Designing a minibinder for a Cyclobacteriaceae RNA polymerase sigma factor

The target is an RNA polymerase sigma factor from Cyclobacteriaceae, possibly one domain of it.

Target sequence: MQPYQSIDSKIINHLQKGNQEAYRQIFDIYYESLCRFSYTYLHDESNAEDIVQDTFIVLWKNRGKIISPLALKSFLYTITKNKCLNFLKNKRNNTLEINDSHLDLDTDFEDKVLEEEVYRKLEMALSNLPPQSKKIIDLYLQGFKNQEIADQLGVSINTVKTLKKNIYTSLRKTLASNISLVVLFKDFLQ

Starting binder sequence: LPDFDDDDDDPIARLIRRLAYAFLANIEKLSEETRREVAAILKVLSRAFGLPKVYEAIKEAMR

The predicted pose of the binder on its target:
Amino acid sequence: MQPYQSIDSKIINHLQKGNQEAYRQIFDIYYESLCRFSYTYLHDESNAEDIVQDTFIVLWKNRGKIISPLALKSFLYTITKNKCLNFLKNKRNNTLEINDSHLDLDTDFEDKVLEEEVYRKLEMALSNLPPQSKKIIDLYLQGFKNQEIADQLGVSINTVKTLKKNIYTSLRKTLASNISLVVLFKDFLQ
Amino acid sequence: LPDFDDDDDDPIARLIRRLAYAFLANIEKLSEETRREVAAILKVLSRAFGLPKVYEAIKEAMR
């Protein structure tokens, strides 16, 4: 898993010049976030992956137009959104009835983008946990309760609770480093 | 303020609920940019750790 990195002006400049390594780095940084974003429209992992691959083809063809890290982010999410909406339109056209659900999907684009950026930061922070803690997180995210997690991992429920406390400590440390949370919670994070 | 008590003694859930309570209690004092960022954090955390009451309360507060 690659460490979380900000896209800087050097990578943008290299992308504009057709540098394939810059393109690959951008792909590695954004691929999973764009797939999750696409999934919120399509609810199908395979179709979401296809849309994102198509988005990167469009990025490559238009690389000369990308002038900044902000322009890159805007381009990737906007193209991905448009491809998702076009996919849904084509799916409706292959049925006998067309509904207006297409319009409802457009109302929270900026919030969806922000949430994906938050998810990336959270995922990076949790990636440094020991392997057994990662297994706990994976099962917890699937909705398993403590006893079910203990059963699947072959450990006591007290071991699960202890490992969750370690996850809590790591999570709190990550959240305390967030500027917006520090401003809001400086009196509460003691 | 909403009651987020799920009768779960999970320290991760407690942290997220405490953060949500603090956010909702102070939302009028926050800039729009800070509201959106903190709301995004809380929505991601609440979905990731299975706290639908928190998620819905944050979503409603941001309407």

Every structure and binding effect here is a computed prediction, presumably reasonable but never measured.

Round 1. Q: True or false: editing binder Glu37 to Ala and Ala40 to Pro would outperform the starting design. A: False, it is predicted to underperform badly. In the binder's second helix, Glu37 hydrogen-bonds to target Ser180, and Ala40 rests against target Leu114 and Glu115. The variant has no reliable placement. Proline may break the helix, though losing the hydrogen bond could also matter. The starting design remains the current lead.

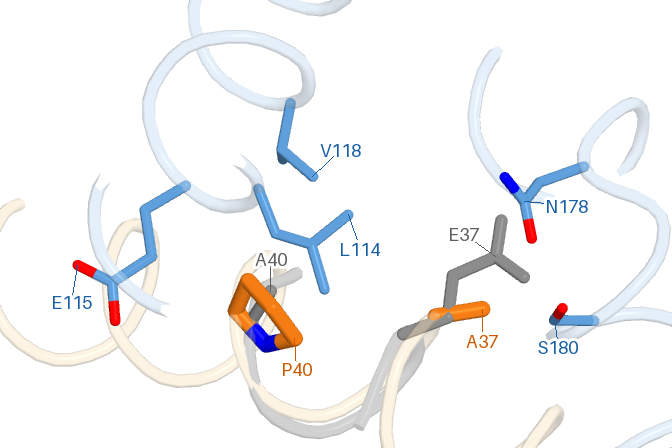
Ala40 to Pro and Glu37 to Ala are overlaid on the earlier pose, with old side chains gray, new ones orange, and target residues including Leu114, Glu115 and Ser180 blue. Throughout, dashed lines are the polar contacts of just the one model drawn; the text follows the consensus of the predictions, so the two can differ.

Round 2. Q: Is it correct that Leu19 to Tyr with Leu45 to Pro beats the current lead? A: Incorrect; predicted binding is far worse. Binder Leu19 touches target Phe185, while binder Leu45 sits against target Leu122, Leu171 and Leu175. The new contacts are uncertain. Proline probably costs both nonpolar packing and helix stability, but its effect cannot be separated from tyrosine's.

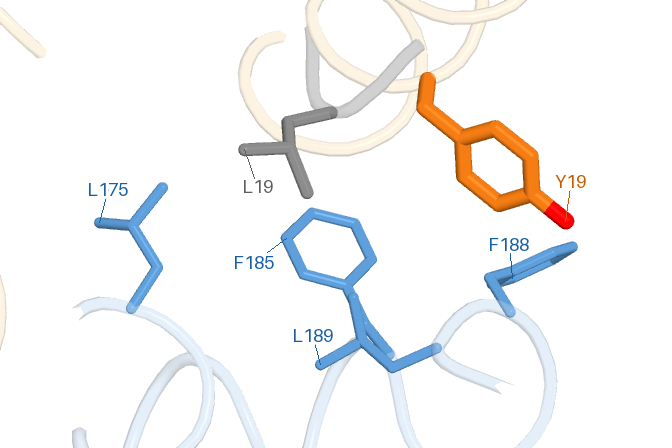
Leu19 to Tyr is overlaid on the earlier pose near target Phe185 and Phe188.

Round 3. Q: Do Arg18 to Glu, Ala22 to Gly, Arg36 to Asn and Ala40 to Lys strengthen binding? A: No, modelled binding gets much weaker, with no dependable pose. The edits remove binder Arg36's salt bridges to target Glu110 and Asp111, and binder Ala22's methyl group beside target Phe185 and Phe188. Either loss could hurt, as could crowding by lysine near target Leu114.

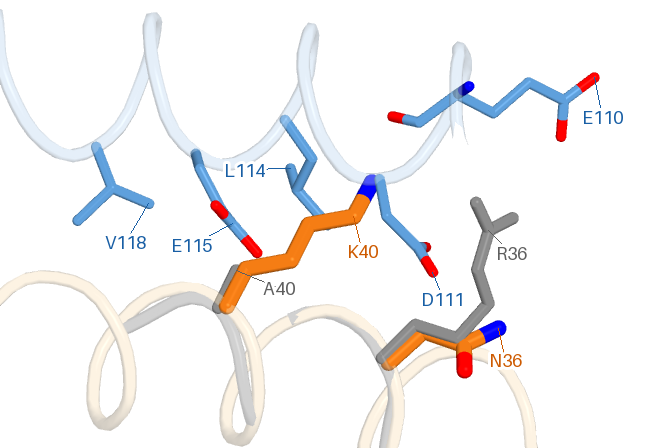
Ala40 to Lys and Arg36 to Asn are overlaid on the earlier pose near target Glu110, Asp111 and Leu114.

Round 4. Q: Do Asp8 to Asn and Leu19 to Ile improve binding? A: Yes, predicted binding improves. Binder Asp8, in a loop, has no lasting partner, whereas Asn8 hydrogen-bonds to target Tyr140. Binder position 19 shifts from target Phe185 to Phe188, which binder Ala22 stops touching, and binder Thr34 meets target Ser180. Either edit could be responsible, and both enter the current lead.

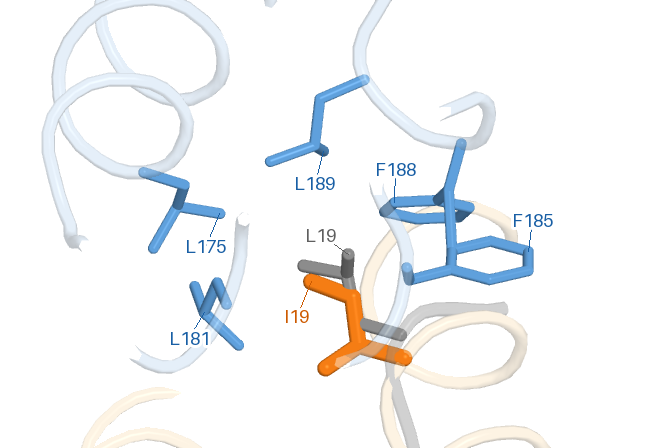
Leu19 to Ile appears beside target Phe185 and Phe188.

Round 5. Q: Does binding rise after Arg18 to Lys, Ala22 to Gly, Ala40 to Leu and Val44 to Ala? A: No, it is predicted to fall sharply, leaving the pose unresolved. In the current lead, binder Ala40 and Val44 together cover target Leu114, Glu115, Val118 and Tyr119. Enlarging one and shrinking the other may spoil that fit, while glycine may loosen the first helix.

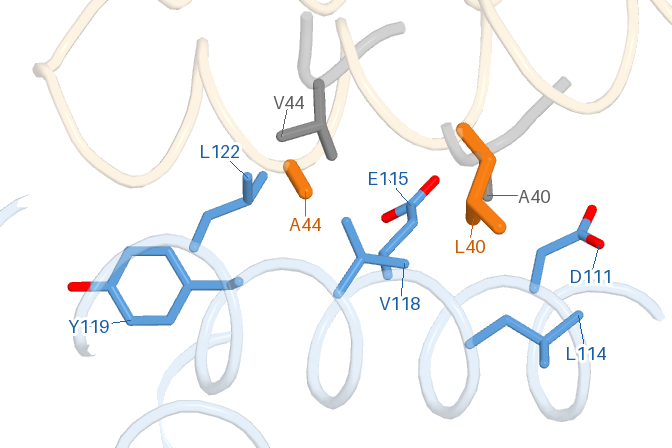
Val44 to Ala and Ala40 to Leu appear with target Leu114, Glu115, Val118 and Tyr119.

Round 6. Q: Does combining Ile12 to Val, Ala40 to Lys, Ile41 to Phe and Ala48 to Phe enhance binding? A: No, it greatly reduces computed binding. Binder Ile12 lies against target Ile167 and Tyr168, binder Ile41 meets target Val118 and Leu181, and binder Ala48 grazes target Leu122, Ile137 and Leu141. Three larger side chains on one helix face may overfill the interface, though no trustworthy pose confirms this.

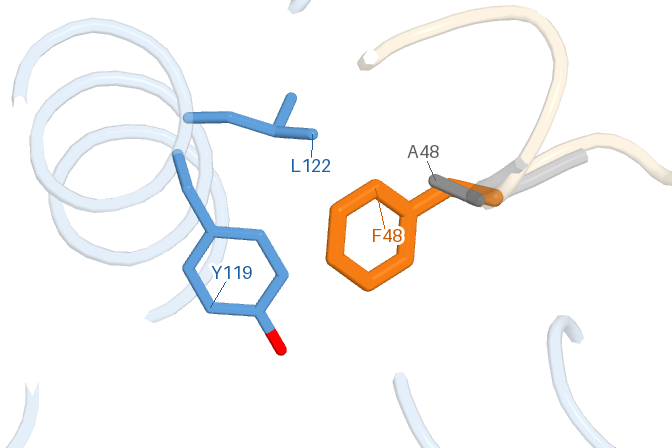
Ala48 to Phe is overlaid on the earlier pose near target Tyr119 and Leu122.

Round 7. Q: True or false: Ala22 to Ile, Asn26 to Tyr, Arg36 to Gln and Gly50 to Ser would outperform the current lead. A: False, the variant is expected to do far worse, and its placement is unclear. Neutral glutamine cannot keep binder Arg36's salt bridges to target Glu110 and Asp111. Binder positions 22 and 26 both lie by target Leu184, so enlarging them together may also contribute.

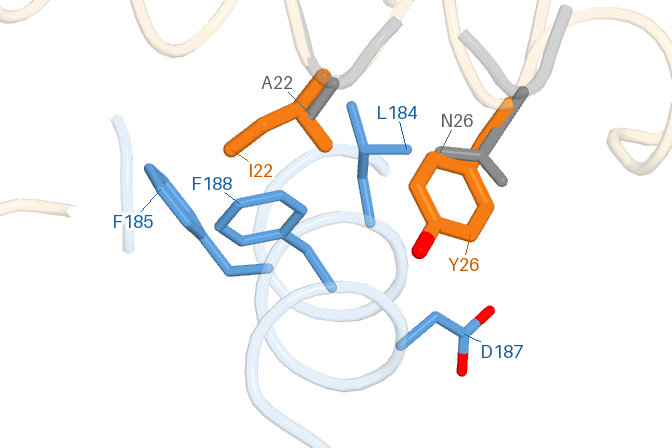
Ala22 to Ile and Asn26 to Tyr appear near target Leu184, Phe185 and Phe188.

Round 8. Q: Is it correct that Ile19 to Phe, Ala22 to Ile, Asn26 to His and Ala40 to Ile beat the current lead? A: Incorrect; predicted binding is far poorer, with no settled pose. The first three positions face the target patch of Leu184, Phe185 and Phe188, and binder Ala40 faces target Leu114 and Glu115. Every edit adds bulk, so crowding at either site is plausible.

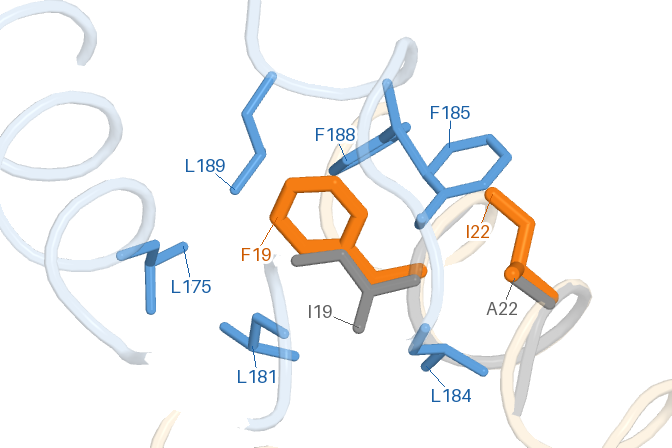
Ile19 to Phe and Ala22 to Ile are overlaid on the earlier pose near target Leu184, Phe185 and Phe188.

Round 9. Q: Do Arg18 to Glu, Leu30 to Met, Phe49 to Leu and Gly50 to Ile strengthen binding? A: No, modelled binding gets weaker. Binder positions 18 and 30 keep their partners, and Ile50 settles against target Leu141. However, binder Leu49 meets target Tyr140 where Phe49 reaches target Ile137 and Leu171. Binder Leu45 also loses target Leu171, and binder Ala22 and Thr34 lose packing. Poorer coverage of the nonpolar surface may explain the decline.

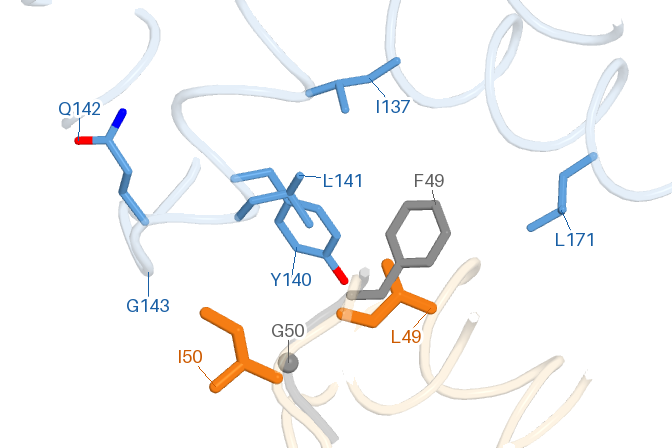
Phe49 to Leu and Gly50 to Ile appear with target Ile137, Tyr140, Leu141 and Leu171.

Round 10. Q: Do Asp10 to Gln and Leu45 to Phe improve binding? A: No, they make predicted binding much worse, and the new contacts cannot be trusted. Binder Asp10 forms a salt bridge with target Lys164 that glutamine cannot reproduce. Phenylalanine may also fit poorly among target Leu122, Leu171 and Leu175. This round cannot distinguish the two explanations.

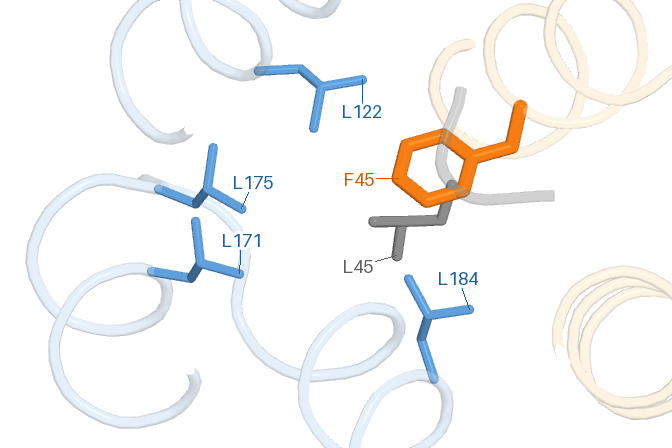
Leu45 to Phe appears among target Leu122, Leu171 and Leu175.

Round 11. Q: Does binding rise after Gly50 to His? A: Yes, it is predicted to rise. Binder Gly50, in the loop after the second helix, only brushes target Leu141. Histidine lies against target Leu141 and Gly143 and hydrogen-bonds to their backbone, while binder Phe49 gains contact with target Leu141. A ring that both packs and hydrogen-bonds seems to suit this accessible backbone. His50 joins the current lead.

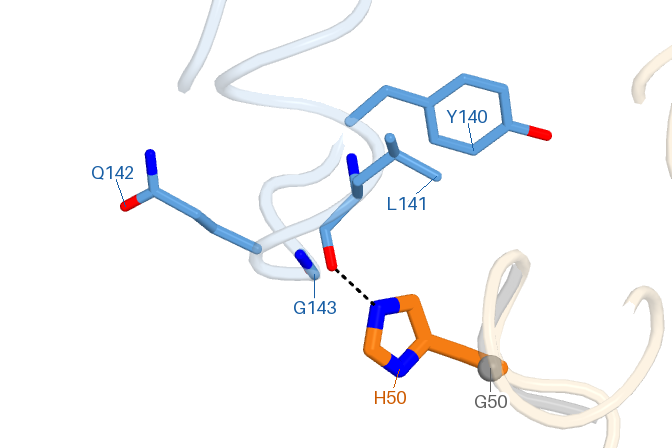
Gly50 to His appears beside target Leu141 and Gly143.

Round 12. Q: Does the variant with Phe23 to Pro and Lys43 to Pro enhance binding? A: No, computed binding drops steeply, with no reliable pose. Binder Phe23 scarcely reaches target Leu184, while binder Lys43 forms a salt bridge with target Glu115. Beyond removing that charge, the edits put proline, which lacks a backbone amide hydrogen, into both helices and probably disturb the fold.

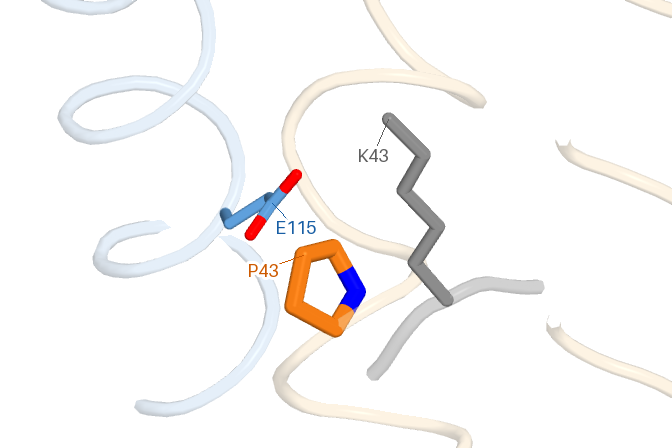
Lys43 to Pro is overlaid on the earlier pose beside target Glu115.

Round 13. Q: True or false: Ala22 to Leu would outperform the current lead. A: False, the two are predicted to roughly tie. Binder Ala22 touches target Leu184, and leucine extends to target Phe185 and Phe188 as well. The position evidently has room, but the contacts do not explain why extra packing brings no gain. Ala22 stays.

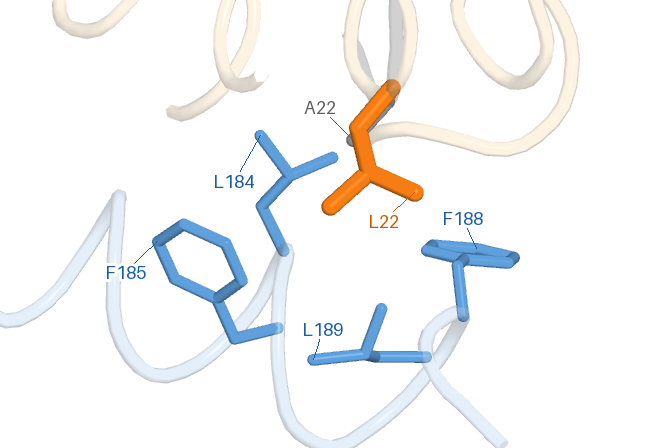
Ala22 to Leu appears with target Leu184, Phe185 and Phe188.

Round 14. Q: Is it correct that Asn26 to Tyr, Lys29 to Tyr, Arg36 to Asn and His50 to Val beat the current lead? A: Incorrect; modelled binding is far worse and the pose uncertain. Asparagine lacks the charge that pairs binder Arg36 with target Glu110 and Asp111, and valine's side chain cannot hydrogen-bond to the backbone of target Leu141 and Gly143. Both losses may matter, as may the tyrosines.

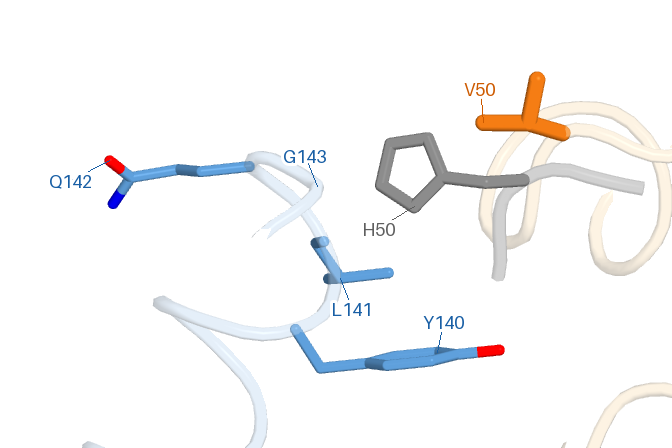
His50 to Val appears near target Leu141 and Gly143.

Round 15. Q: Do Arg18 to Gln and Thr34 to Ala strengthen binding? A: No, predicted binding stays about the same. Binder Arg18 has no stable partner, and Gln18 merely skims target Phe188. Binder positions 34 and 37 lose packing against target Ser180, while binder Leu15 gains target Leu171. Both edited positions seem peripheral, and the current lead is unchanged.

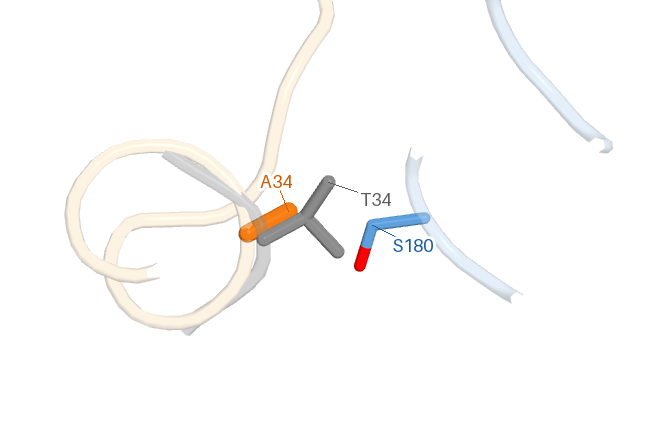
Thr34 to Ala appears beside target Ser180.

Round 16. Q: Do Arg18 to Gln, Glu33 to Gln, Thr34 to Ala and Ala48 to Val improve binding? A: Yes, computed binding improves. Binder Ala48 hardly reaches target Leu122 and Leu141, whereas valine nestles against both and target Tyr119. Neither glutamine has a steady partner. Elsewhere, binder Leu15 and Ile41 gain packing, while binder Glu37 loses a hydrogen bond to target Asn178 and binder Lys43 loses its salt bridge. Given round 15, filling nonpolar space with valine is a plausible explanation, but the charge change at position 33 cannot be excluded. All four edits enter the current lead.

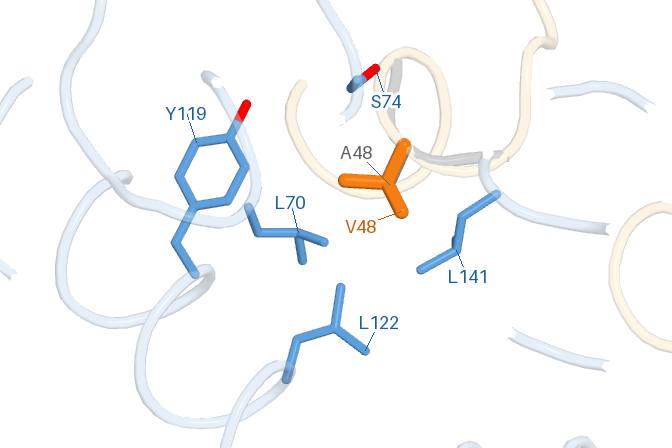
Ala48 to Val appears near target Tyr119, Leu122 and Leu141, with the old binder overlaid on the new pose.

Round 17. Q: Does binding rise after Asp10 to Ala? A: No, it is predicted to fall drastically, with no convincing placement. Binder Asp10 hydrogen-bonds to target Tyr140 and forms a salt bridge with target Lys164. Alanine's side chain can do neither, and this lone edit suggests that the aspartate is an anchor.

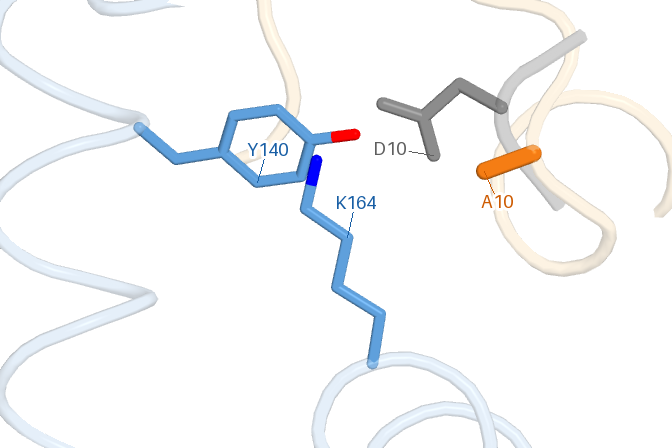
Asp10 to Ala appears with target Tyr140 and Lys164.

Round 18. Q: Does combining Pro11 to Ile, Ile12 to Trp, Leu15 to Met and Ile41 to Tyr enhance binding? A: No, it reduces predicted binding. Binder Ile11 and Met15 still touch target Tyr168. Binder Trp12 adds contacts with target Lys164 and Leu171, and binder Tyr41 with target Thr174 and Leu175. Yet binder Asp10 loses its hydrogen bond to target Tyr140, and binder His50 its packing against target Gly143. The added bulk may displace more valuable interactions.

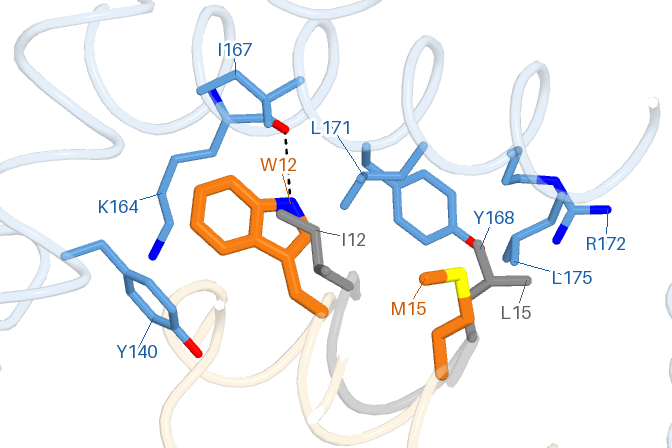
Ile12 to Trp and Leu15 to Met appear near target Tyr140, Lys164, Tyr168 and Leu171.

The best design overall comes from round 16 and is predicted to bind far better than the start, with a confidently modelled interface. It carries Asp8 to Asn, Arg18 to Gln, Leu19 to Ile, Glu33 to Gln, Thr34 to Ala, Ala48 to Val and Gly50 to His.

Final binder sequence: LPDFDDDNDDPIARLIRQIAYAFLANIEKLSEQARREVAAILKVLSRVFHLPKVYEAIKEAMR

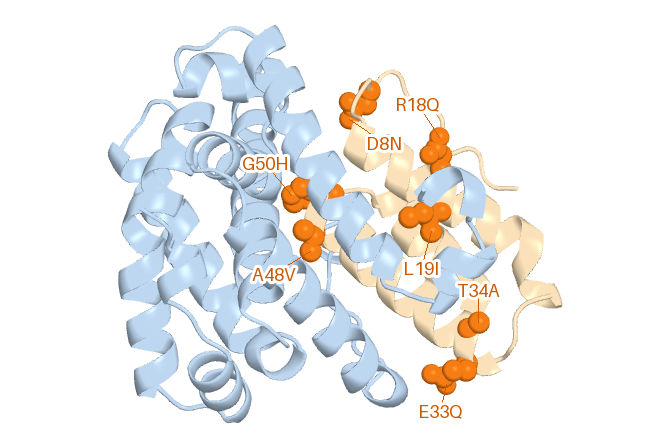
The final complex shows the target in pale blue and the binder in pale orange, with side chains that differ from the start as orange spheres.

For this target, the predictions favor a closely fitted nonpolar face on two helices. On the first, binder Pro11, Ile12 and Leu15 gather around target Tyr168, while binder Ile19 and Ala22 cover target Leu184 and Phe185. On the second, a small Ala40, aliphatic Val38, Ile41, Val44, Leu45 and Val48, and aromatic Phe49 meet a target surface that includes Leu114, Val118, Leu122, Leu141, Leu171 and Leu181.

Around that face, they favor an acidic residue at binder position 10 for target Tyr140 and Lys164, and histidine at binder position 50 for the backbone of target Leu141. Binder Arg36 and Arg47 offer positive charge to target Asp111 and Glu115, and binder Glu37 hydrogen-bonds to target Ser180, though none of these three is tested alone. The predictions argue against removing binder Asp10 and, on the evidence of combined edits, against new prolines or glycines within the helices or enlarging several interface side chains at once.